# Shaping a minibinder for a bacterial DNA repair methyltransferase

The target is a bacterial methylated-DNA--[protein]-cysteine S-methyltransferase, a protein that repairs DNA by moving a methyl group from a damaged base onto one of its own cysteines. The binding site is a largely hydrophobic surface formed by two helices and neighbouring loops, with a few charged residues among them.

The target sequence, possibly one domain of the protein: MSFDVAASGVEASQGHELFGEAERQLGEYFAGERTSFDLPLGPRGTAFQERVWAELARLPYGTTTSYGVLAARVGAPADRIRAVGGAVGANPLLVLLPCHRVVAADGALTGYAGGLERKRALLTLEGVLQPQLWSTP

The starting design, a 66-residue minibinder: MKFYVLLVLDVPEKEKEKYEKKFEELEKKAKIFGKKYFKLGNAIFILPLIEVDAKDEKEFKKILKI

Predicted starting complex, target first:
């Protein structure tokens, strides 16, 4: 995994405040106490990536969408769904930009940069999936 | 000019030392003020705050490639 630029230049005092607030809100999310983030995020990428990431940011907690529906929302032609998947996978702000909420049209968990285990864990936290129980065939 | 990077990364537990080495290399070019870890089951997410002193965005992006 590479360190791609997720945020751009800010004043030093603003950077420390952003970190502290992000840490607090993520802590609340992982504790099951927060369902949305109020942070001044500005992930930097290509114009196409930024359009996809903006639509990711709008996905509600505890819901999912498909790559096809997401592609339509960003105005991408049907033959660019793979490129949309690439942009979703390039998400530099895991959890904060909820790429884990994008699934295959049939509900299959595919294409998560953090791996399927992490995607499953996040969706379980949000109540989309049931907690995995032991030894179910 | 100071640039601030907020990332949320996943870290496979078996690759923890690899990421520590990457942060050590990054600290030669930038300041890392903190690394907060969030654990959910087997998933680990890191929130680093990275400060880079660069003259422009082009240099800033070059520094972050590791």
């Amino acid at each position: 995994m590479s360190f791609d630029v997720a945020a751009s230049g800010v004043e030093a005092s603003q950077g420390h405040e952003l970190f502290g607030e992000a840490e607090r809100q993520l802590g609340e999310y992982f504790a099951g106490e927060r369902t949305s983030f109020d942070l001044p995020l500005g992930p930097r990428g290509t114009a196409f990536q930024e359009r996809v990431w903006a639509e990711l940011a709008r996905l509600p907690y505890g819901t999912t969408t498909s790559y096809g529906v997401l592609a339509a929302r960003v105005g991408a032609p049907a033959d660019r769904i793979r490129a949309v998947g690439g942009a979703v996978g390039a998400n530099p702000l895991l959890v904060l930009l909820p790429c884990h909420r994008v699934v295959a049209a049939d509900g299959a968990l595919t294409g998560y940069a953090g791996g399927l285990e992490r995607k499953r864990a996040l969706l379980t936290l949000e109540g989309v999936l049931q907690p995995q129980l032991w030894s179910t065939p | 000019m100071k640039f601030y990077v907020l990332l949320v990364l996943d870290v496979p537990e078996k690759e923890k030392e690899k990421y520590e080495k990457k942060f050590e290399e990054l600290e030669k070019k930038a300041k890392i003020f903190g690394k907060k870890y969030f654990k959910l089951g087997n998933a680990i997410f890191i929130l680093p705050l990275i400060e880079v002193d660069a003259k422009d965005e082009k240099e800033f992006k070059k520094i972050l490639k590791i």

The binder lays three strands across the site. The first makes backbone hydrogen bonds from Val8 to the target's Pro92 and Leu94. The second and third cover the target's helices, one carrying Phe19, Leu26 and Phe30, the other Arg118 and Leu122.

All structures and effects here come from comparing computer predictions, and none is measured. Each candidate is made from the current lead, the best design so far, and judged against it.

## The first strand and the second strand's contacts

The first candidate changes aspartate 10 to histidine and proline 12 to aspartate, and is predicted to impair binding. Both sit on the binder's first strand, where Asp10 touches the target's Gly114 and forms a salt bridge with its Arg118, while Pro12 only grazes that arginine. The mutant cannot be placed reliably on the target, and the effects of the two mutations cannot be separated.

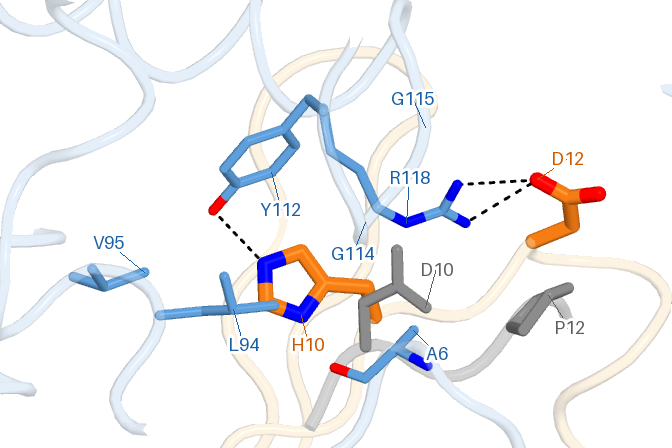
Aspartate 10 to histidine and proline 12 to aspartate near the target's Gly114 and Arg118, with old side chains gray, new ones orange and target residues blue. Throughout, dashed lines are the polar contacts of just the one model drawn; the text counts only contacts that most of the models share.

On the second strand, phenylalanine 38 to tyrosine leaves predicted binding about the same. The original ring lies against the target's Glu23, Leu26, Gly27 and Phe30, and tyrosine keeps only the last two. Elsewhere, the binder's Tyr4 and Leu6 reach the target's Phe19, while its Val8 loses a backbone hydrogen bond and its Lys36 a salt bridge. These changes may cancel out, and the mutation is not kept.

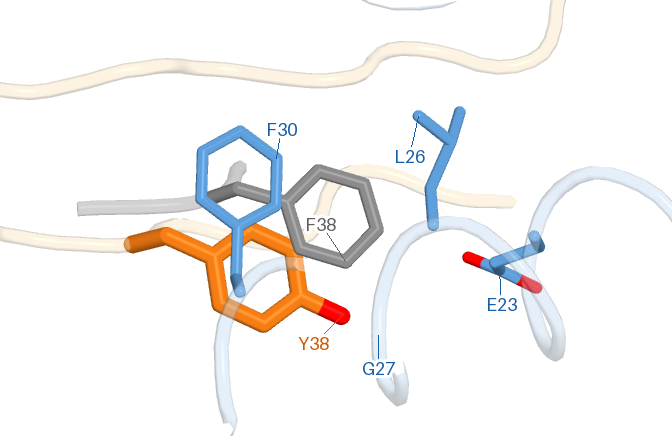
Phenylalanine 38 to tyrosine, with the target's Glu23, Leu26, Gly27 and Phe30.

Changing glycine 41 to serine is predicted to impair binding. This glycine, in the loop between the binder's second and third strands, has no stable target contact, so contacts do not explain why the complex becomes uncertain. The turn may need a backbone shape that glycine adopts more easily.

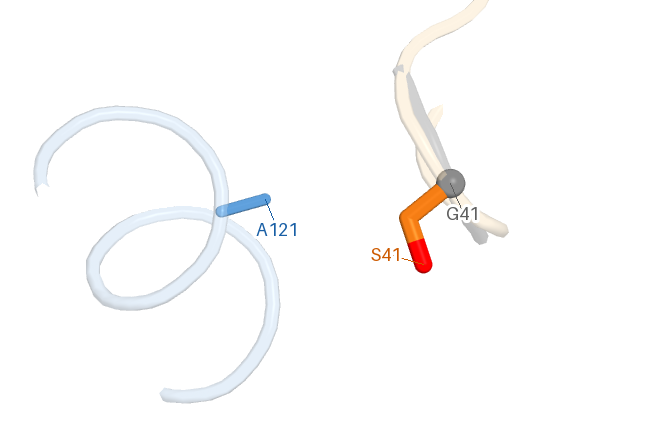
Glycine 41 to serine, with the target's Ala121.

With phenylalanine 38 to tryptophan, predicted binding is essentially unchanged. The larger ring meets the same four target residues as phenylalanine, and the binder's Lys36 loses its salt bridge to the target's Glu23. The position seems to accept several aromatic rings without rewarding extra size, and phenylalanine stays.

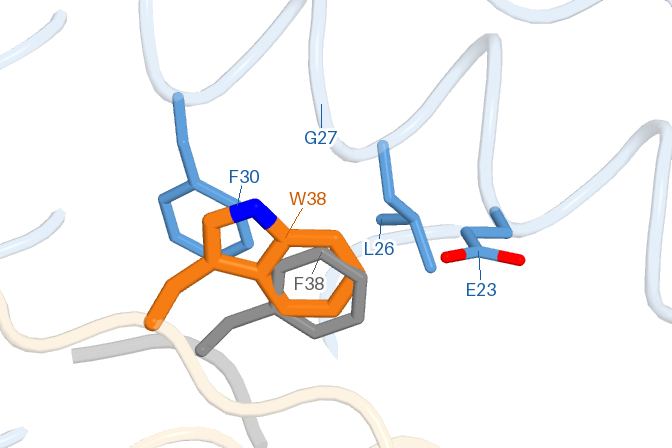
Phenylalanine 38 to tryptophan, with the target's Glu23, Leu26, Gly27 and Phe30.

The next candidate pairs aspartate 10 to leucine with phenylalanine 38 to leucine, and is predicted to impair binding. It removes both the charge facing the target's Arg118 and the ring beside the target's Phe30. No dependable model of the complex results, and this pair alone cannot show which change matters.

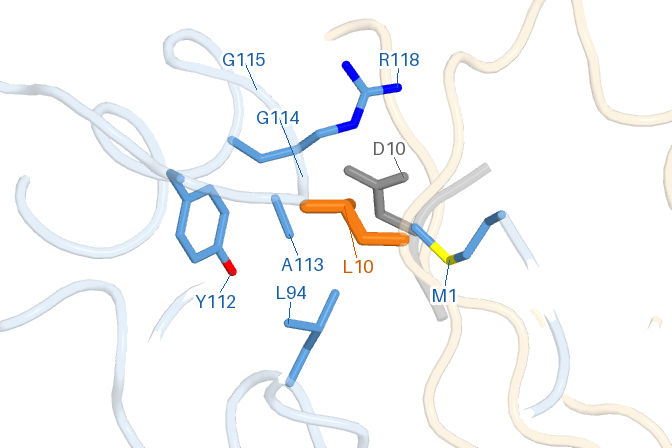
Aspartate 10 to leucine, laid onto the earlier design's pose near the target's Leu94, Gly114 and Arg118.

## The binder's second helix and the edges of the site

Lysine 61 to tryptophan is predicted to impair binding. The lysine sits on the binder's second helix without a lasting target contact, and the mutant has no clear placement. A bulky ring replaces a flexible, charged side chain, but the contacts offer no explanation for the result.

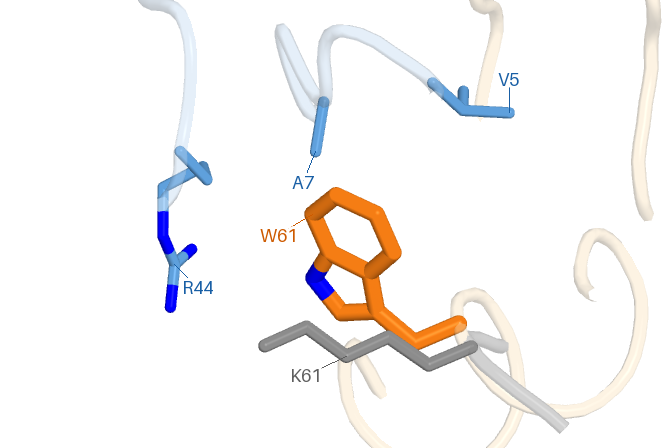
Lysine 61 to tryptophan, with the target's Val5, Ala7 and Arg44.

Tested alone, aspartate 10 to leucine is predicted to impair binding, so this mutation needs no help from position 38 to do harm. The binder again lacks a reliable placement. Leucine cannot form the salt bridge to the target's Arg118, but charge need not be the cause: a bulkier, greasy side chain may simply fit poorly beside that arginine.

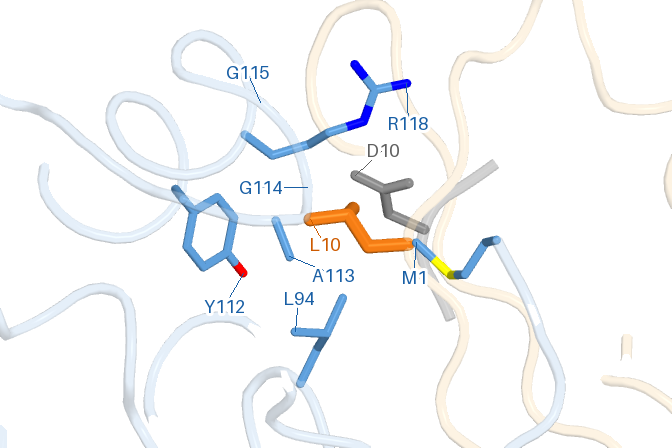
Aspartate 10 to leucine, overlaid on the earlier design's pose with the target's Tyr112, Gly114 and Arg118.

Combining aspartate 10 to leucine with isoleucine 32 to valine is also predicted to impair binding. The binder's Ile32, on the second strand, makes no consistent target contact. Shortening it does not rescue the leucine at position 10, and the complex remains uncertain.

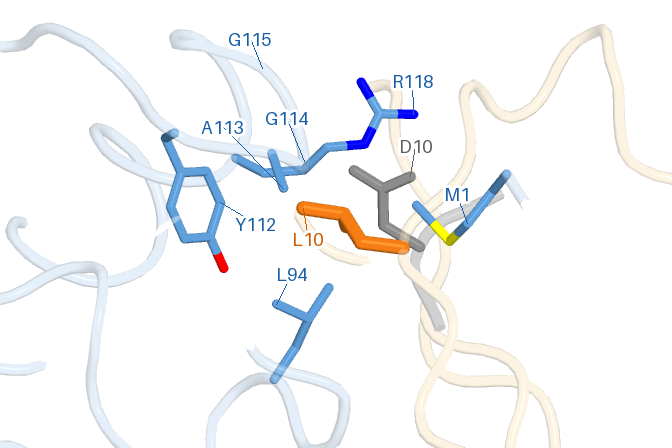
Aspartate 10 to leucine, placed on the earlier design's pose beside the target's Gly114, Gly115 and Arg118.

A candidate carrying leucine 9 to tryptophan and phenylalanine 38 to methionine is predicted to impair binding. In the current lead, Leu9 touches the target's Met1, and Phe38 rests on the helix around the target's Gly27. Added bulk on the first strand or loss of the flat ring could be responsible, but there is no trustworthy structure to decide between them.

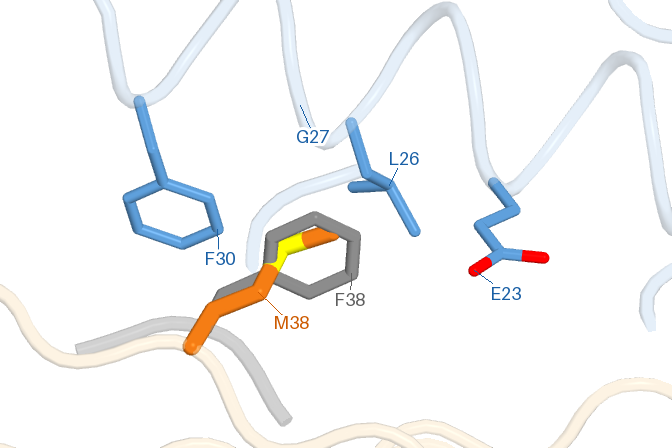
Phenylalanine 38 to methionine, with the target's Glu23, Leu26, Gly27 and Phe30.

## Along the helix carrying the target's Arg118

Mutating leucine 40 to lysine is predicted to impair binding. This second-strand leucine nestles among the target's Phe30, Ala121, Leu122 and Leu125, a hydrophobic patch spanning both helices. The mutant finds no convincing fit, plausibly because burying a charge there would strip away its water without supplying a partner.

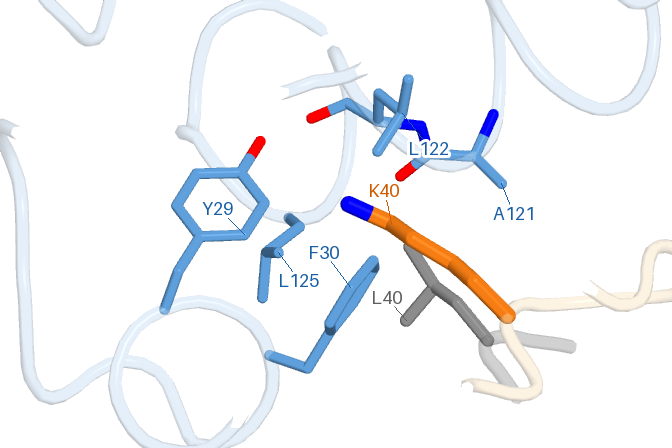
Leucine 40 to lysine, laid onto the earlier design's pose among the target's Phe30, Ala121, Leu122 and Leu125.

On the third strand, alanine 43 to phenylalanine is predicted to improve binding. Alanine touches only the target's Arg118, whereas the ring reaches Glu117 as well. Both target residues have stretches of carbon below their charged tips, which probably give the ring a useful surface. The binder's Leu6 also shifts from the target's Ala22 to Phe19, and the binder's Leu40 loses touch with the target's Leu125. This candidate becomes the current lead.

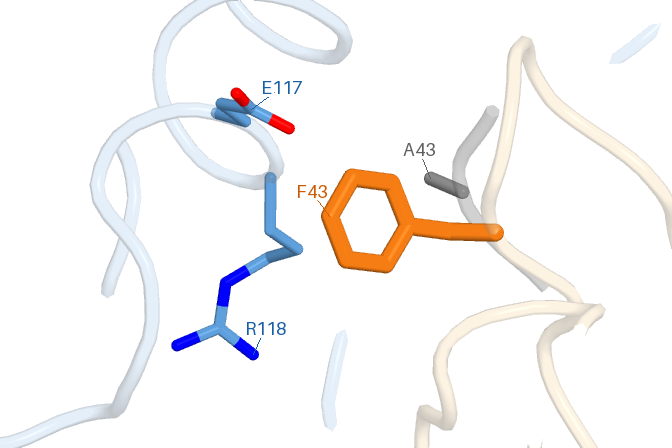
Alanine 43 to phenylalanine, with the target's Glu117 and Arg118.

## The target's N-terminal loop and the helix that follows

Together, leucine 7 to arginine and phenylalanine 33 to leucine are predicted to improve binding. In the current lead, Leu7 on the first strand touches the target's Val5. Arginine instead forms a salt bridge with the target's Asp4 and lies against its Pro92. On the second strand, Leu33 keeps the contact that phenylalanine had with the target's His16. Although the binder's Leu9 and Leu64 lose contacts with the N-terminal loop, the new charge pair may compensate. Neither mutation is tested alone, and both are carried forward.

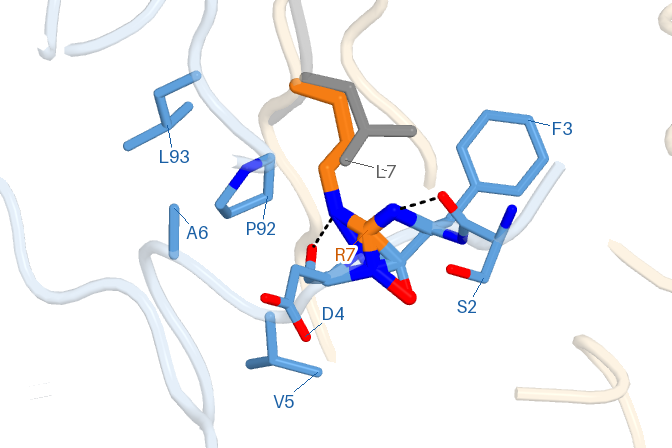
Leucine 7 to arginine, with the target's Asp4, Val5 and Pro92.

Phenylalanine 60 to alanine, on the binder's second helix, is predicted to improve binding. The ring touches the target's Val5, while alanine has no regular partner and nothing is gained elsewhere. The contacts therefore do not account for the benefit. Ala60 joins the current lead.

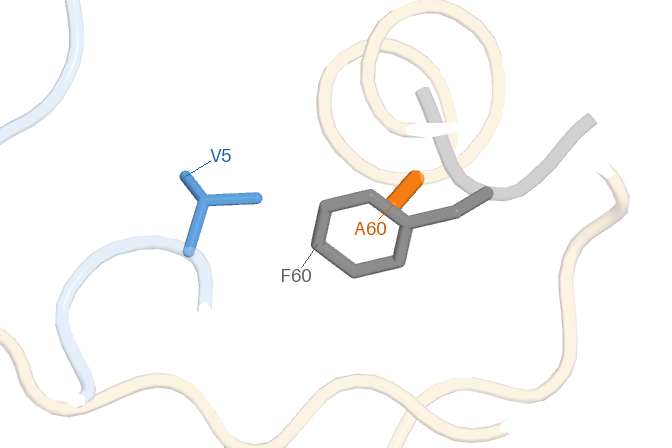
Phenylalanine 60 to alanine, with the target's Val5.

Changing leucine 47 to glutamate is predicted to impair binding severely. This third-strand residue sits against the target's Phe19, Ala22, Glu23 and Leu26. Glutamate keeps all four neighbours and even adds a hydrogen bond to the backbone of Glu23, but it likely pays heavily for putting a negative charge on a greasy surface beside another acid. The binder's Val8 also loses its backbone bond to the target's Pro92. Touching the same residues is little help when the chemistry is mismatched.

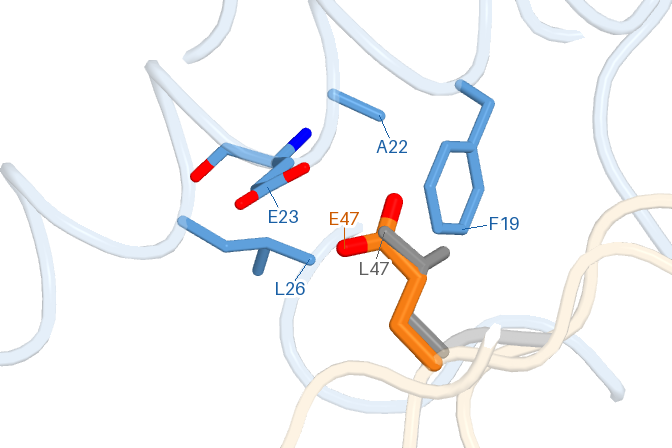
Leucine 47 to glutamate, with the target's Phe19, Ala22, Glu23 and Leu26.

Arginine 7 to glutamine makes little difference to predicted binding. The salt bridge to the target's Asp4 and the contact with its Pro92 give way to hydrogen bonds with the backbone of its Ser2 and Phe3. Nearby binder residues also gain contacts along that loop. One polar arrangement seems able to stand in for another, which suggests the salt bridge is dispensable. The current lead keeps arginine.

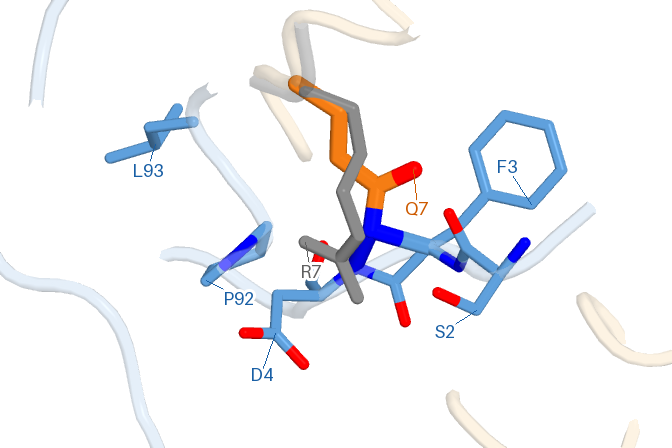
Arginine 7 to glutamine, with the target's Ser2, Phe3, Asp4 and Pro92.

## Around the binder's third and first strands

Predicted binding holds steady with asparagine 42 to tyrosine. In the loop leading into the binder's third strand, neither side chain settles against the target, so the ring apparently has nothing to add. Asparagine is retained.

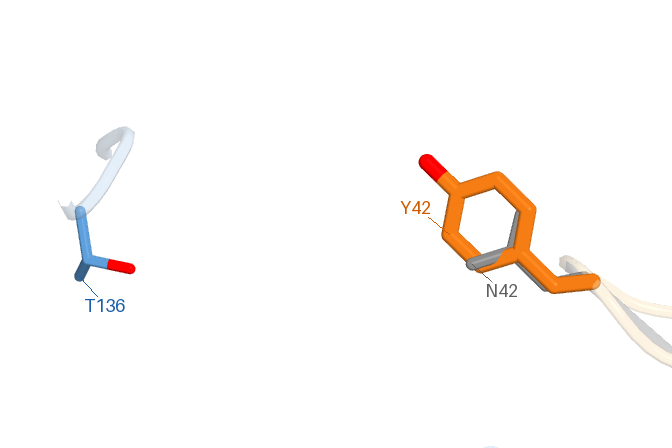
Asparagine 42 to tyrosine, with the target's Thr136.

Two third-strand mutations, phenylalanine 45 to tryptophan and leucine 49 to isoleucine, are jointly predicted to impair binding. Tryptophan keeps the contacts with the target's Phe30, Val95, Arg118 and Leu122 and adds Leu94. Isoleucine holds on to the target's Gly15 and Phe19 but loses His16. New hydrogen bonds appear elsewhere, so the contacts alone do not explain the decline. Crowding by the larger ring or a poorer fit of isoleucine could each contribute.

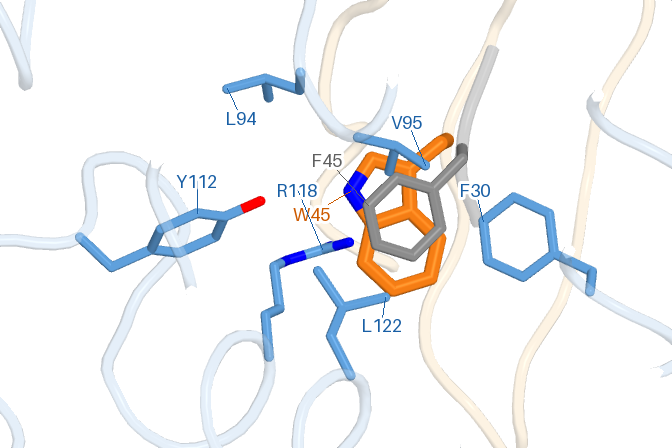
Phenylalanine 45 to tryptophan, with the target's Phe30, Leu94, Val95, Arg118 and Leu122.

Back on the first strand, aspartate 10 to glycine is predicted to improve binding. Aspartate touches the target's Leu94 and forms a salt bridge with its Arg118. Glycine gives up both and hydrogen-bonds to that arginine through its own backbone. Given the histidine and leucine candidates, this suggests that room for a close polar contact matters more than charge, though those were made on an earlier design. The mutation is kept.

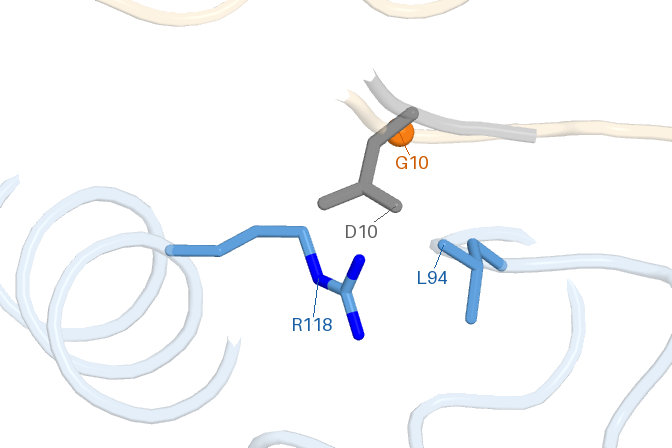
Aspartate 10 to glycine, with the target's Leu94 and Arg118.

## The whole interface

That candidate is the best overall, with predicted binding far better than the starting design's. It carries leucine 7 to arginine, aspartate 10 to glycine, phenylalanine 33 to leucine, alanine 43 to phenylalanine and phenylalanine 60 to alanine, and its interface is modelled with confidence.

The final sequence: MKFYVLRVLGVPEKEKEKYEKKFEELEKKAKILGKKYFKLGNFIFILPLIEVDAKDEKEAKKILKI

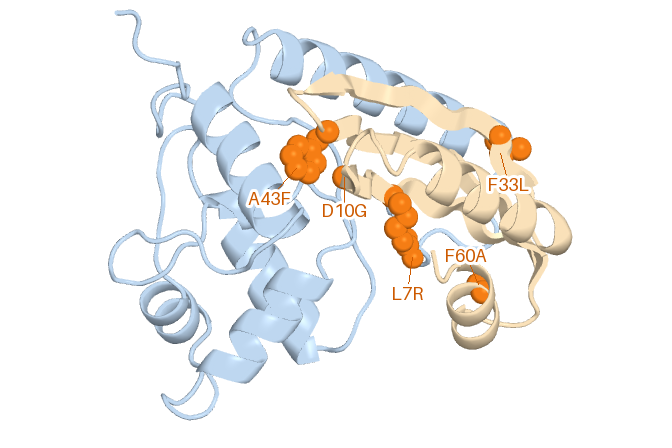
The final complex, with the target pale blue, the binder pale orange and side chains that differ from the start as orange spheres.

The predictions favor a hydrophobic sheet face across the target's two helices. The binder's Leu40 and Phe45 cover the target's Phe30 and Leu122, while the binder's Leu47 and Leu49 meet the target's Phe19. Aromatic rings suit binder position 38, beside the target's Gly27, and position 43, along the target's Glu117 and Arg118.

Along the first strand, they favor backbone hydrogen bonds: binder Tyr4 to target Ala7, binder Val8 to target Pro92 and Leu94, and binder Gly10 to target Arg118. Binder position 7 accepts a long polar side chain, and in the final model its arginine rests on the target's Pro92 without the earlier salt bridge. The binder's Lys36 and Glu57 supply the charge pairs, with the target's Glu23 and Arg44 respectively, and alanine is preferred to phenylalanine at binder position 60.

The predictions argue against charges at binder positions 40 and especially 47, a bulky side chain at 10, and tryptophan at 45 combined with isoleucine at 49. They also favor leaving the binder's Gly41 and Lys61 in place, even though neither holds the target directly.